# Mutating a nanobody against Avd-like protein

The target, Avd-like protein: MALAKDLQIYKDTFELVDKLTAMKVGFPRMYRYDLGEKMTSVALELFEYIQLANMYADNRHQYMMGFRVKFELLKTILRLCFKRKLFSEKQAADICRLTTIIGRQATAWGNSKKG

The starting nanobody, numbered sequentially along its chain: QVQLVESGGGLVQAGGSLRLSCAASGSEEFPFLPGWYRQAPGKQRELVAAIYLFDFLRYADSVKGRFTISRDNAKNTVYLQMNSLKPGDTAVYYCNLRVLDDDEWRDYWGQGTQVTVSS

The predicted pose of the binder on its target:
């Protein structure tokens, strides 16, 4: 059984969360402690689902469905942040690159079977 | 290598409808921003509709309320539903994909499909 931190979905999610945490520092104060905190809080929850899906392979599909719910919430929050001009165009494009990759990985992993 | 294959053009009477399709291959691992552009004879190519970052939609004023851009990520296909067509919509329609690769935007274009709206 691989450690969760060695999974590609974990690595890419870590990169996303790291970037979002750094970008939040630049939010105007009025957004940092509400919308910004929600953004990073929801993003951190993704790791719980990755751990559970790794630890309990028989329930992987179920845990990855939970991942998908939180991931869609995160994407909605990111969309709101972009609408409020909290991300530059370059930052937003980089976020979209990561969310696209992570979304594909989550679908593939949730549908995978043992060998 | 990204390849775009457009379909759905043709001749239609004013007031009619067409649906354009653009099947993309070769860019499945990168986010892309799809768009439809058109060029009438003697005019510059103009944006018709696009899906921007975070799925915000862009439409030319002349087509708002009549045209709808959409995509099906499972099929890697982008659509343009064109309703209430007018003779002024006559043009070659081009599918465009803007892809972010290594922090640089790259544009890919289809060969174009003719739409002709008769009065």
């Amino acid at each position: 059984m691989a450690l969760a931190k060695d999974l590609q979905i974990y690595k890419d999610t870590f990169e996303l969360v790291d970037k979002l945490t750094a970008m939040k520092v630049g939010f105007p104060r009025m957004y940092r402690y509400d919308l910004g905190e929600k953004m990073t809080s929801v993003a951190l929850e993704l790791f719980e689902y990755i751990q559970l899906a790794n630890m309990y392979a028989d329930n992987r599909h179920q845990y990855m469905m939970g991942f998908r719910v939180k991931f869609e919430l995160l994407k909605t929050i990111l969309r709101l942040c972009f609408k409020r001009k909290l991300f530059s165009e370059k930052q937003a494009a980089d976020i979209c690159r990561l969310t696209t990759i992570i979304g594909r990985q989550a679908t593939a992993w949730g549908n995978s079977k043992k060998g | 290598q990204v390849q775009l294959v457009e379909s759905g053009g043709g001749l239609v009477q004013a007031g009619g409808s067409l649906r354009l399709s653009c099947a993309a291959s070769g860019s499945e691992e990168f986010p892309f921003l799809p768009g439809w552009y058109r060029q009438a004879p003697g005019k510059q190519r103009e944006l018709v509709a696009a899906i921007y970052l975070f799925d915000f939609l862009r439409y030319a004023d002349s087509v708002k309320g009549r045209f709808t851009i959409s995509r099906d990520n499972a099929k890697n296909t982008v659509y343009l539903q064109m309703n209430s067509l007018k003779p002024g919509d006559t043009a070659v329609y081009y599918c465009n994909l803007r892809v972010l690769d290594d922090d640089e935007w790259r544009d890919y274009w289809g060969q174009g499909t003719q739409v002709t709206v008769s009065s």

All structures and binding changes here are computed predictions for each mutant, not measurements.

## E29D/F54P

Problem: Binder Glu29, in CDR1, grazes target Ile101. Phe54, in CDR2, sits among target Leu78, Arg79, Phe82, Ala92, Ile95 and Cys96, with a backbone hydrogen bond to Arg79. What happens when they become aspartate and proline?

Solution: The pair is expected to reduce affinity sharply, and no reliable pose emerges. Proline removes the aromatic ring and constrains the backbone, a plausible cause, though E29D may contribute. The starting design remains the template, the best design so far.

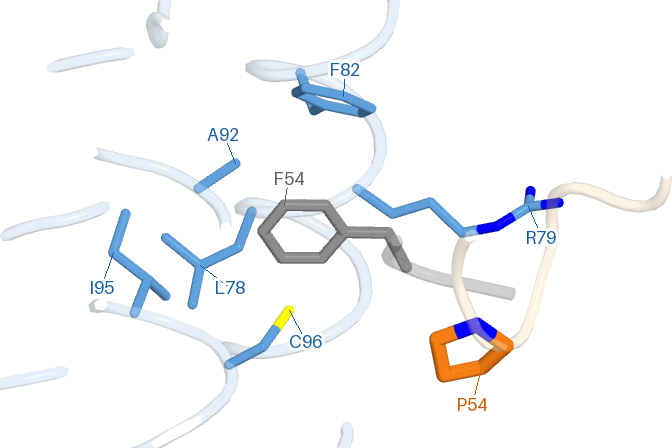
F54P laid onto the template's pose near target Leu78, Arg79 and Phe82, with the old side chain gray, the new one orange and target residues blue. Only one of the repeated predictions is pictured each time, with dashes for its possible hydrogen bonds; some don't hold up in repeat predictions, and the text doesn't count them.

## P31Y

Problem: Pro31, in the binder's CDR1, rests against Cys96 and Arg97 on a target helix. How does a tyrosine fare here?

Solution: P31Y is predicted to be beneficial and joins the template. Tyr31 keeps both contacts and reaches target Thr100, although binder Leu100 leaves target Ala93. The broad ring probably covers more of the helix than proline can.

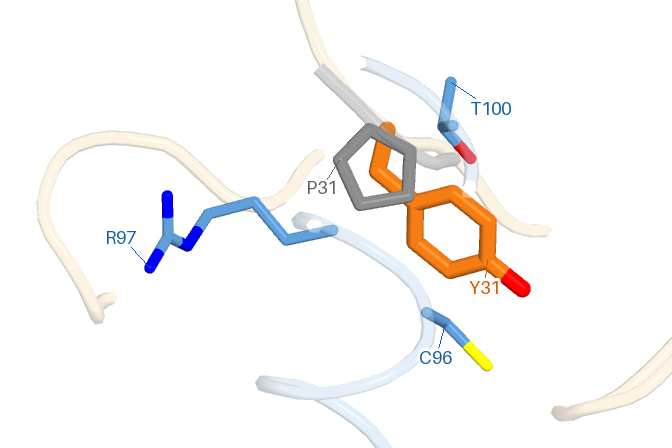
P31Y beside target Cys96, Arg97 and Thr100.

## F56V

Problem: Binder Phe56, in CDR2, lies against target Arg79, Phe82 and Lys83. What does a change to valine do?

Solution: The mutant comes out behind in the prediction, so Phe56 stays. Val56 makes no lasting contact with the target. It is hydrophobic, but apparently too short to reach the surface that the ring covers.

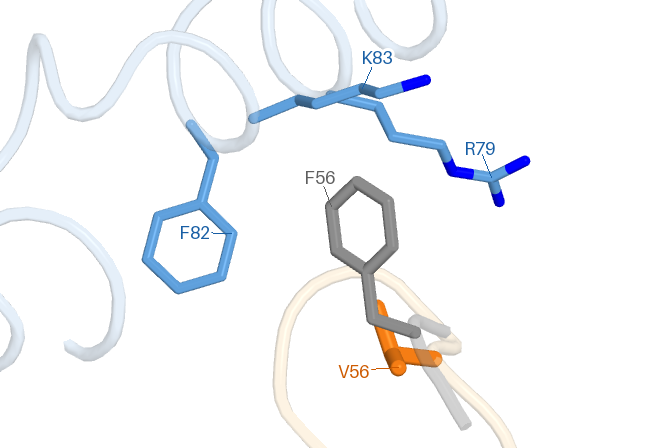
F56V with target Arg79, Phe82 and Lys83.

## F54Y/F56L

Problem: Binder Phe54 occupies the largely hydrophobic pocket around target Leu78, Phe82 and Ile95, while Phe56 covers target Arg79, Phe82 and Lys83. What if the first gains a hydroxyl and the second becomes leucine?

Solution: The predicted effect is strongly negative, with no dependable pose, and the template is unchanged. A hydroxyl may be costly to bury, and leucine may cover less surface, but the two effects cannot be separated here.

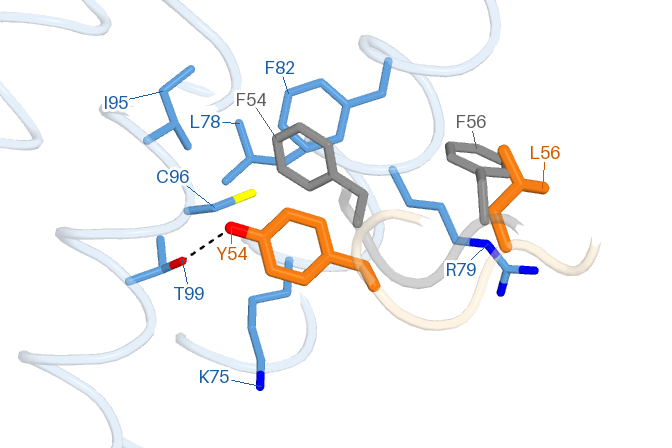
F54Y/F56L near target Leu78, Arg79, Phe82 and Ile95.

## F30A/L53H

Problem: Binder Phe30, in CDR1, only brushes target Arg104. Leu53, in CDR2, contacts target Phe82, Ala92, Ala93 and Cys96. How do alanine and histidine compare?

Solution: Together they are expected to enhance affinity, and both are carried forward. Ala30 has no stable target contact. His53 keeps Phe82, Ala92 and Ala93, gives up Cys96 and forms a hydrogen bond to target Glu89. That bond could explain the gain, though trimming Phe30 might also help.

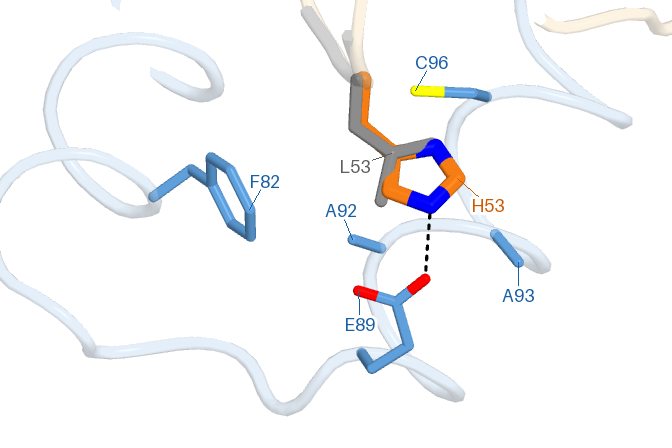
L53H among target Phe82, Glu89, Ala92, Ala93 and Cys96.

## F54Y/F56Q

Problem: Binder Phe54 now touches target Phe87 along with the rest of its pocket, and Phe56 still meets target Arg79, Phe82 and Lys83. What comes of pairing tyrosine at 54 with glutamine at 56?

Solution: This combination is computed to be highly unfavorable and is dropped. The nanobody cannot be placed with confidence. Tyr54 is common to this mutant and F54Y/F56L, which casts suspicion on it, but both also remove the Phe56 ring.

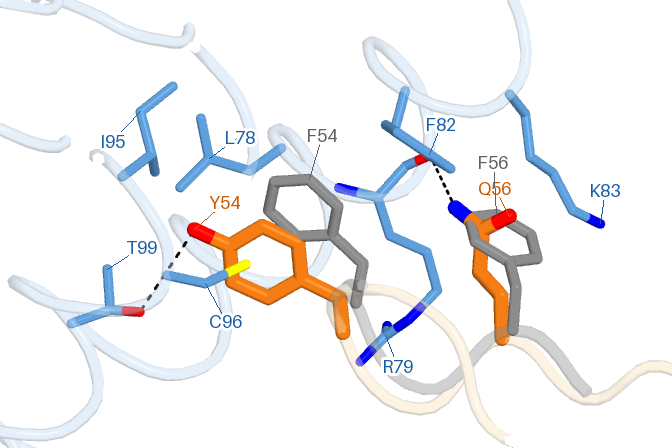
F54Y/F56Q with target Leu78, Arg79, Phe82 and Lys83.

## Y31R

Problem: In the current template, binder Tyr31 leans on target Cys96 and Arg97. What is the effect of a long, positively charged arginine?

Solution: Y31R is predicted to be deleterious, so tyrosine stays. Arg31 merely skims Arg97, and binder Glu28 loses its backbone hydrogen bond to target Arg104. New contacts, from binder Ala30 to target Thr100 and binder Leu100 to target Glu89, do not compensate. Lost ring packing is a likely cause, perhaps with repulsion between the arginines.

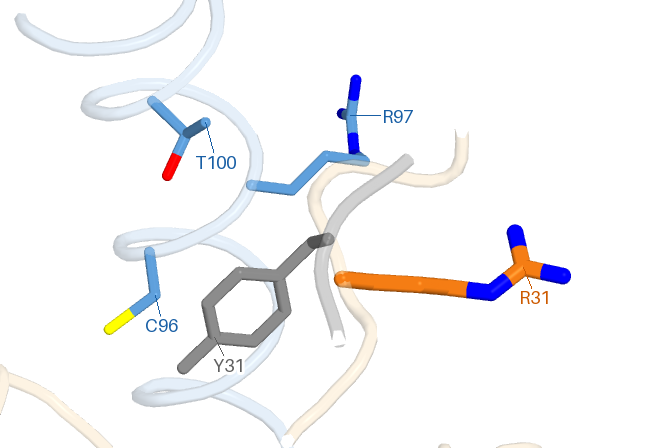
Y31R beside target Cys96, Arg97 and Thr100.

## H53F

Problem: Binder His53 contacts target Phe82, Ala92 and Ala93 and hydrogen bonds to Glu89. What happens with phenylalanine, a larger ring without polar atoms?

Solution: H53F comes out ahead in the prediction and enters the template. Phe53 packs against Glu89 instead of bonding to it, keeps the other contacts and recovers target Cys96. Binder Asn73, in the framework, now meets target Thr100, and binder Leu100 meets Glu89, while binder Glu28 loses its backbone bond to target Arg104. Filling this mostly nonpolar patch seems to be worth more than histidine's hydrogen bond.

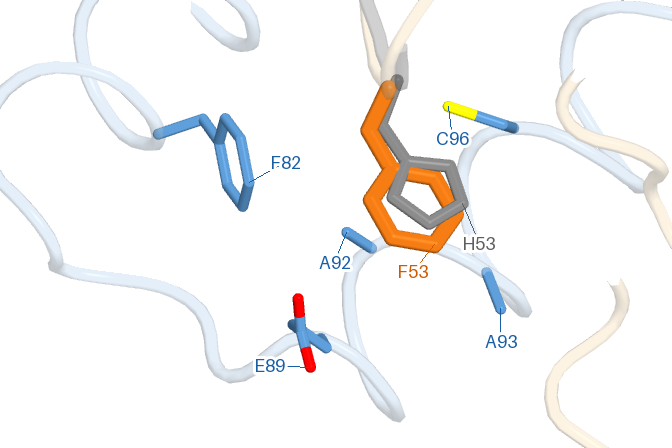
H53F among target Phe82, Glu89, Ala92, Ala93 and Cys96.

## E29W/F54I

Problem: Binder Glu29 now lightly touches target Arg97, and Phe54 fills its pocket between the target helices. How does the design respond to tryptophan at 29 and isoleucine at 54?

Solution: A large loss of affinity is predicted, with no trustworthy pose, and neither mutation is kept. Branched isoleucine may fit poorly in space suited to a flat ring, although the bulky tryptophan could also interfere.

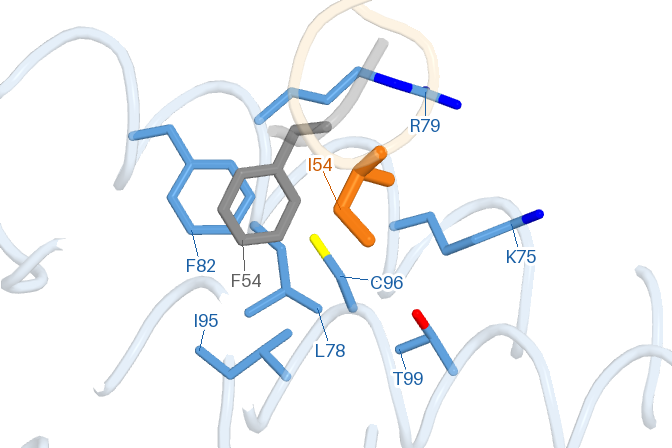
F54I near target Leu78, Arg79, Phe82 and Ile95.

## Y31I/D103W

Problem: Binder Tyr31 covers target Cys96 and Arg97, while Asp103, in CDR3, hardly reaches target Lys90. What do isoleucine at 31 and tryptophan at 103 bring?

Solution: The mutant falls far behind in the prediction and is set aside. Ile31 retains both neighbors, and Trp103 lies against target Lys90 and Asp94. However, binder Asn73 loses target Thr100 and binder Leu100 loses target Glu89, suggesting that the nanobody sits differently. This pair alone cannot show which mutation is responsible.

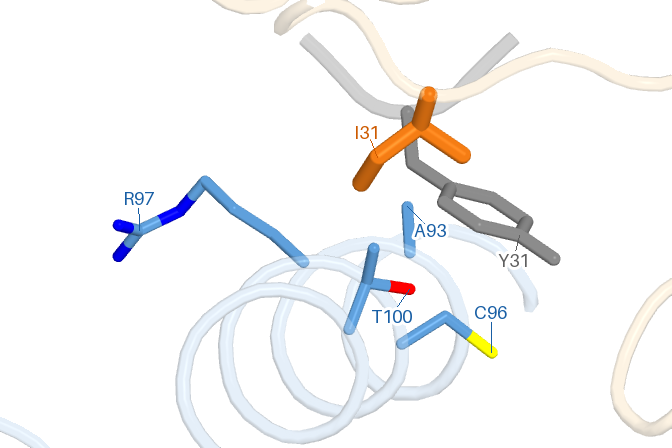
Y31I, from the double mutant, with target Ala93, Cys96, Arg97 and Thr100.

## D55W

Problem: Binder Asp55 sits between Phe54 and Phe56 and makes only glancing contact with target Arg79. What does a tryptophan do here?

Solution: The predicted effect is negative, and Asp55 is retained. Trp55 reaches target Lys75, but binder Phe54 loses its backbone hydrogen bond to Arg79. Accommodating the large ring probably disturbs the loop, costing more than the new contact returns.

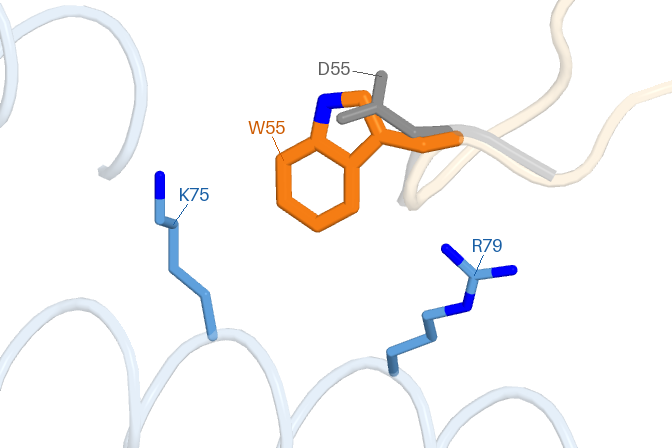
D55W with target Lys75 and Arg79.

## Y31I

Problem: Binder Tyr31, which rests on target Cys96 and Arg97, again becomes isoleucine, this time with Asp103 intact. How does the single mutation fare?

Solution: Y31I alone is computed to be strongly unfavorable, so the template stands. Ile31 touches the same residues, yet the contacts from binder Asn73 to target Thr100 and binder Leu100 to target Glu89 vanish again. The earlier loss therefore does not require D103W. Tyrosine's shape may help seat the wider interface.

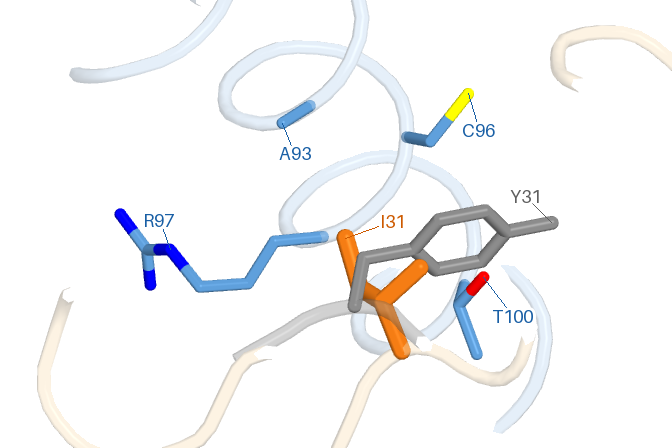
Y31I beside target Ala93, Cys96, Arg97 and Thr100.

## F54L

Problem: Binder Phe54 is surrounded by target Leu78, Arg79, Phe82, Phe87, Ala92, Ile95 and Cys96. What if it becomes leucine, also hydrophobic but smaller?

Solution: F54L is expected to reduce affinity greatly and is not kept. No convincing pose is found. With no second mutation involved, the loss belongs to position 54, where the pocket seems to need phenylalanine's size and shape as well as its hydrophobicity.

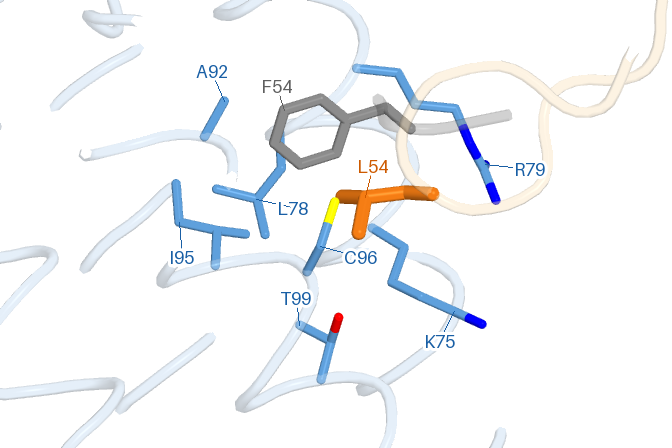
F54L near target Leu78, Arg79, Ala92 and Ile95.

## Y31Q

Problem: Glutamine is polar, flexible and uncharged. How does it perform in place of binder Tyr31, against target Cys96 and Arg97?

Solution: The mutation is predicted to be severely deleterious, and Tyr31 remains. Gln31 still contacts both residues, while binder Asn73 loses target Thr100. These modest changes do not fully explain so large a drop, though it fits a preference for an aromatic ring.

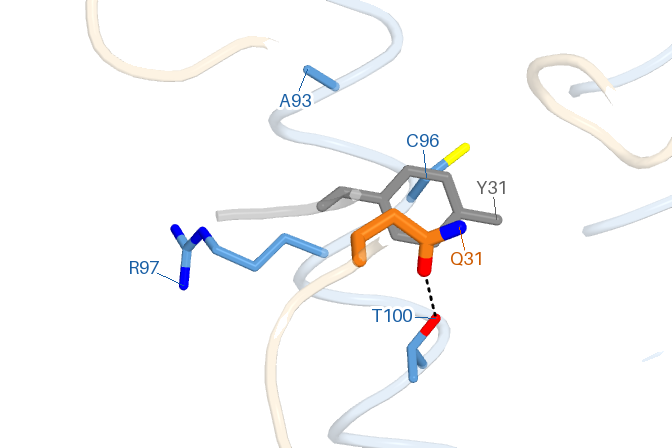
Y31Q with target Ala93, Cys96, Arg97 and Thr100.

## F54V

Problem: Binder Phe54 spans the pocket from target Leu78 and Phe82 across to Ile95 and Cys96. What follows from substituting a compact valine?

Solution: The prediction puts F54V far behind the template, which is kept. The pose is too uncertain to assign contacts. Valine presumably leaves much of the pocket empty, in line with the leucine result.

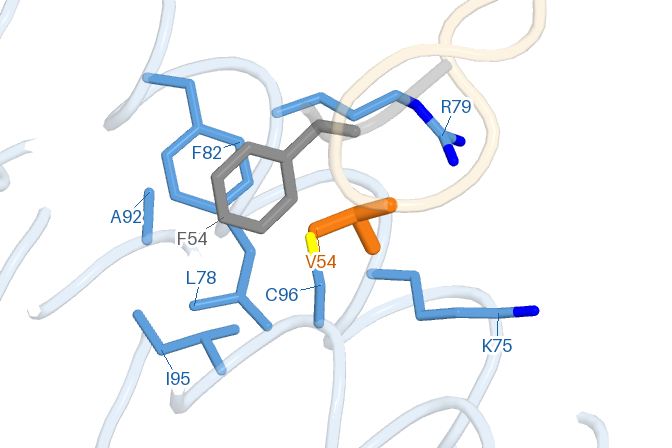
F54V among target Leu78, Arg79, Phe82, Ile95 and Cys96.

## E29T

Problem: Binder Glu29 just brushes target Arg97. Does exchanging it for a shorter, uncharged threonine matter?

Solution: E29T is predicted to be neutral, and the template keeps Glu29. Thr29 brushes Arg97 in the same way. Despite the nearby positive charge, the glutamate apparently contributes little from the edge of the interface.

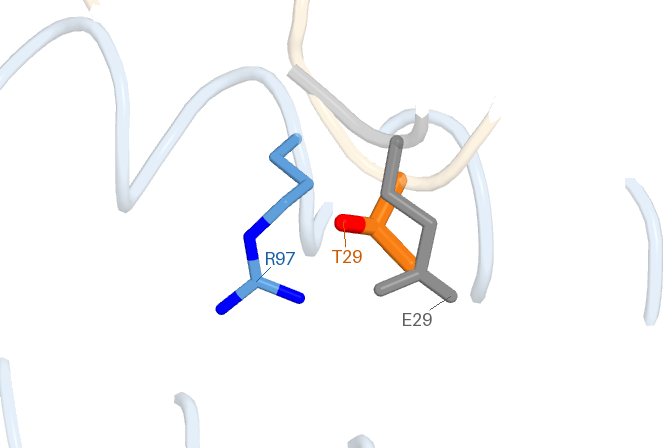
E29T beside target Arg97.

## D55V/F56Y

Problem: Binder Asp55 grazes target Arg79, and Phe56 lies across target Arg79, Phe82 and Lys83. What happens with valine at 55 and tyrosine at 56?

Solution: The computed effect is very unfavorable, no reliable pose appears, and both mutations are discarded. Valine branches close to the backbone and could strain the loop, or tyrosine's hydroxyl could fit poorly. Neither is tested alone.

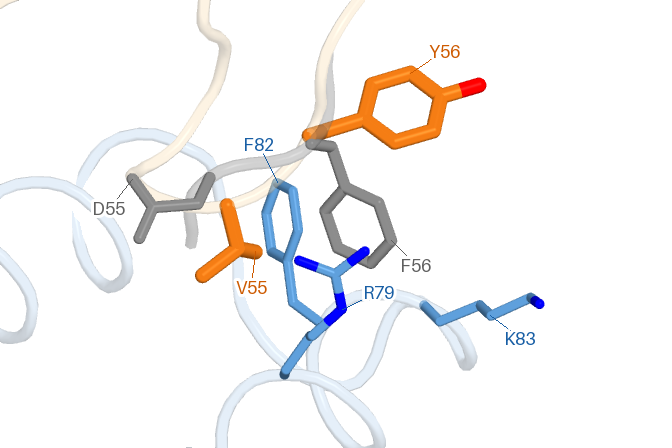
D55V/F56Y laid onto the template's pose, with target Arg79, Phe82 and Lys83.

## D55N

Problem: Binder Asp55 is in marginal contact with target Arg79. What does asparagine, similar in shape but uncharged, change?

Solution: Predicted affinity stays about level, so the template is unchanged. Asn55 makes a backbone hydrogen bond to Arg79 without a clear benefit. Taken with D55W, this suggests that a small polar residue suits the loop and that its charge matters little.

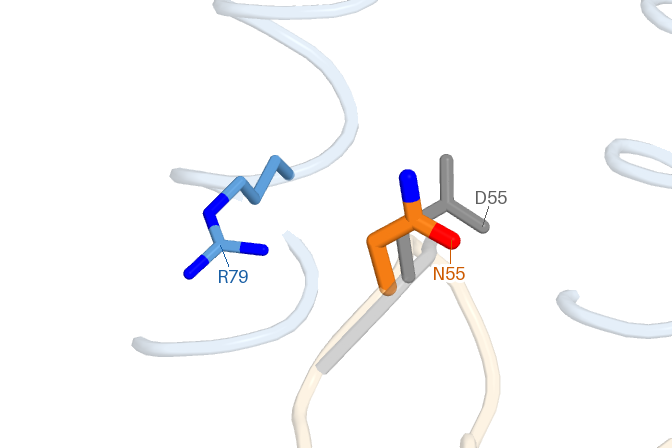
D55N beside target Arg79.

## Y31S/F53Y

Problem: Binder Tyr31 contacts target Cys96 and Arg97, and Phe53 contacts target Phe82, Glu89, Ala92, Ala93 and Cys96. How do serine at 31 and tyrosine at 53 fare together?

Solution: The pair is expected to reduce affinity substantially and is not adopted. Ser31 only skims Ala93 and Arg97, and Tyr53 loses Glu89. Binder Ala30 settles against target Arg97 and Thr100, while binder Asn73 leaves Thr100. Losing the ring at 31 is a likely cause, given the other mutants there, but F53Y may add to it.

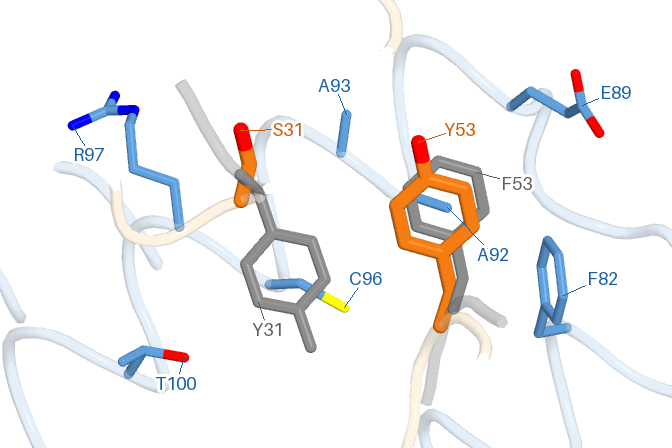
Y31S/F53Y with target Phe82, Glu89, Ala93, Cys96 and Arg97.

## The final design: F30A/P31Y/L53F

The best design overall: QVQLVESGGGLVQAGGSLRLSCAASGSEEAYFLPGWYRQAPGKQRELVAAIYFFDFLRYADSVKGRFTISRDNAKNTVYLQMNSLKPGDTAVYYCNLRVLDDDEWRDYWGQGTQVTVSS

It combines P31Y, F30A and a phenylalanine at 53, reached by way of histidine. It comes out far ahead of the starting nanobody in the prediction, and its interface is modelled with confidence.

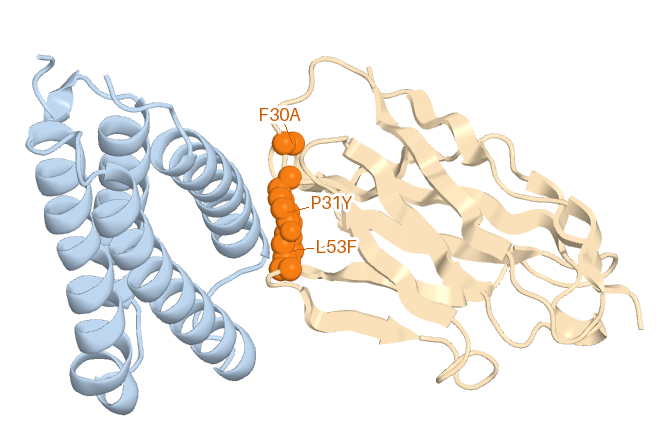
The final complex, with the target pale blue, the binder pale orange and the side chains changed by F30A/P31Y/L53F as orange spheres.

## What this target wants from a binder

The predictions favor a cluster of aromatic CDR2 side chains around target Phe82. At its center, binder Phe54 fills the hydrophobic pocket between the helices and makes a backbone hydrogen bond to target Arg79. Binder Phe53 covers the patch around target Ala92, Ala93 and Cys96, and binder Phe56 reaches target Arg79 and Lys83. Binder Tyr52, never mutated here, touches Phe82 and hydrogen bonds to target Glu89.

In CDR1, they favor tyrosine at 31, against target Cys96 and Arg97. Supporting contacts come from binder Asn73, which meets target Thr100 and makes a backbone hydrogen bond to Arg104, and from binder Leu100 against target Glu89. Threonine at 29 and asparagine at 55 are tolerated without predicted gain.

The predictions argue against replacing Phe54, even with another hydrophobic residue, against shrinking Phe56 to valine, against exchanging Tyr31 for a nonaromatic side chain, and against a bulky residue at 55. Tyrosine at 53, 54 or 56 also deserves caution, although it appears only in double mutants. Overall, they favor well-fitted rings on this helical surface over extra contacts at its edges.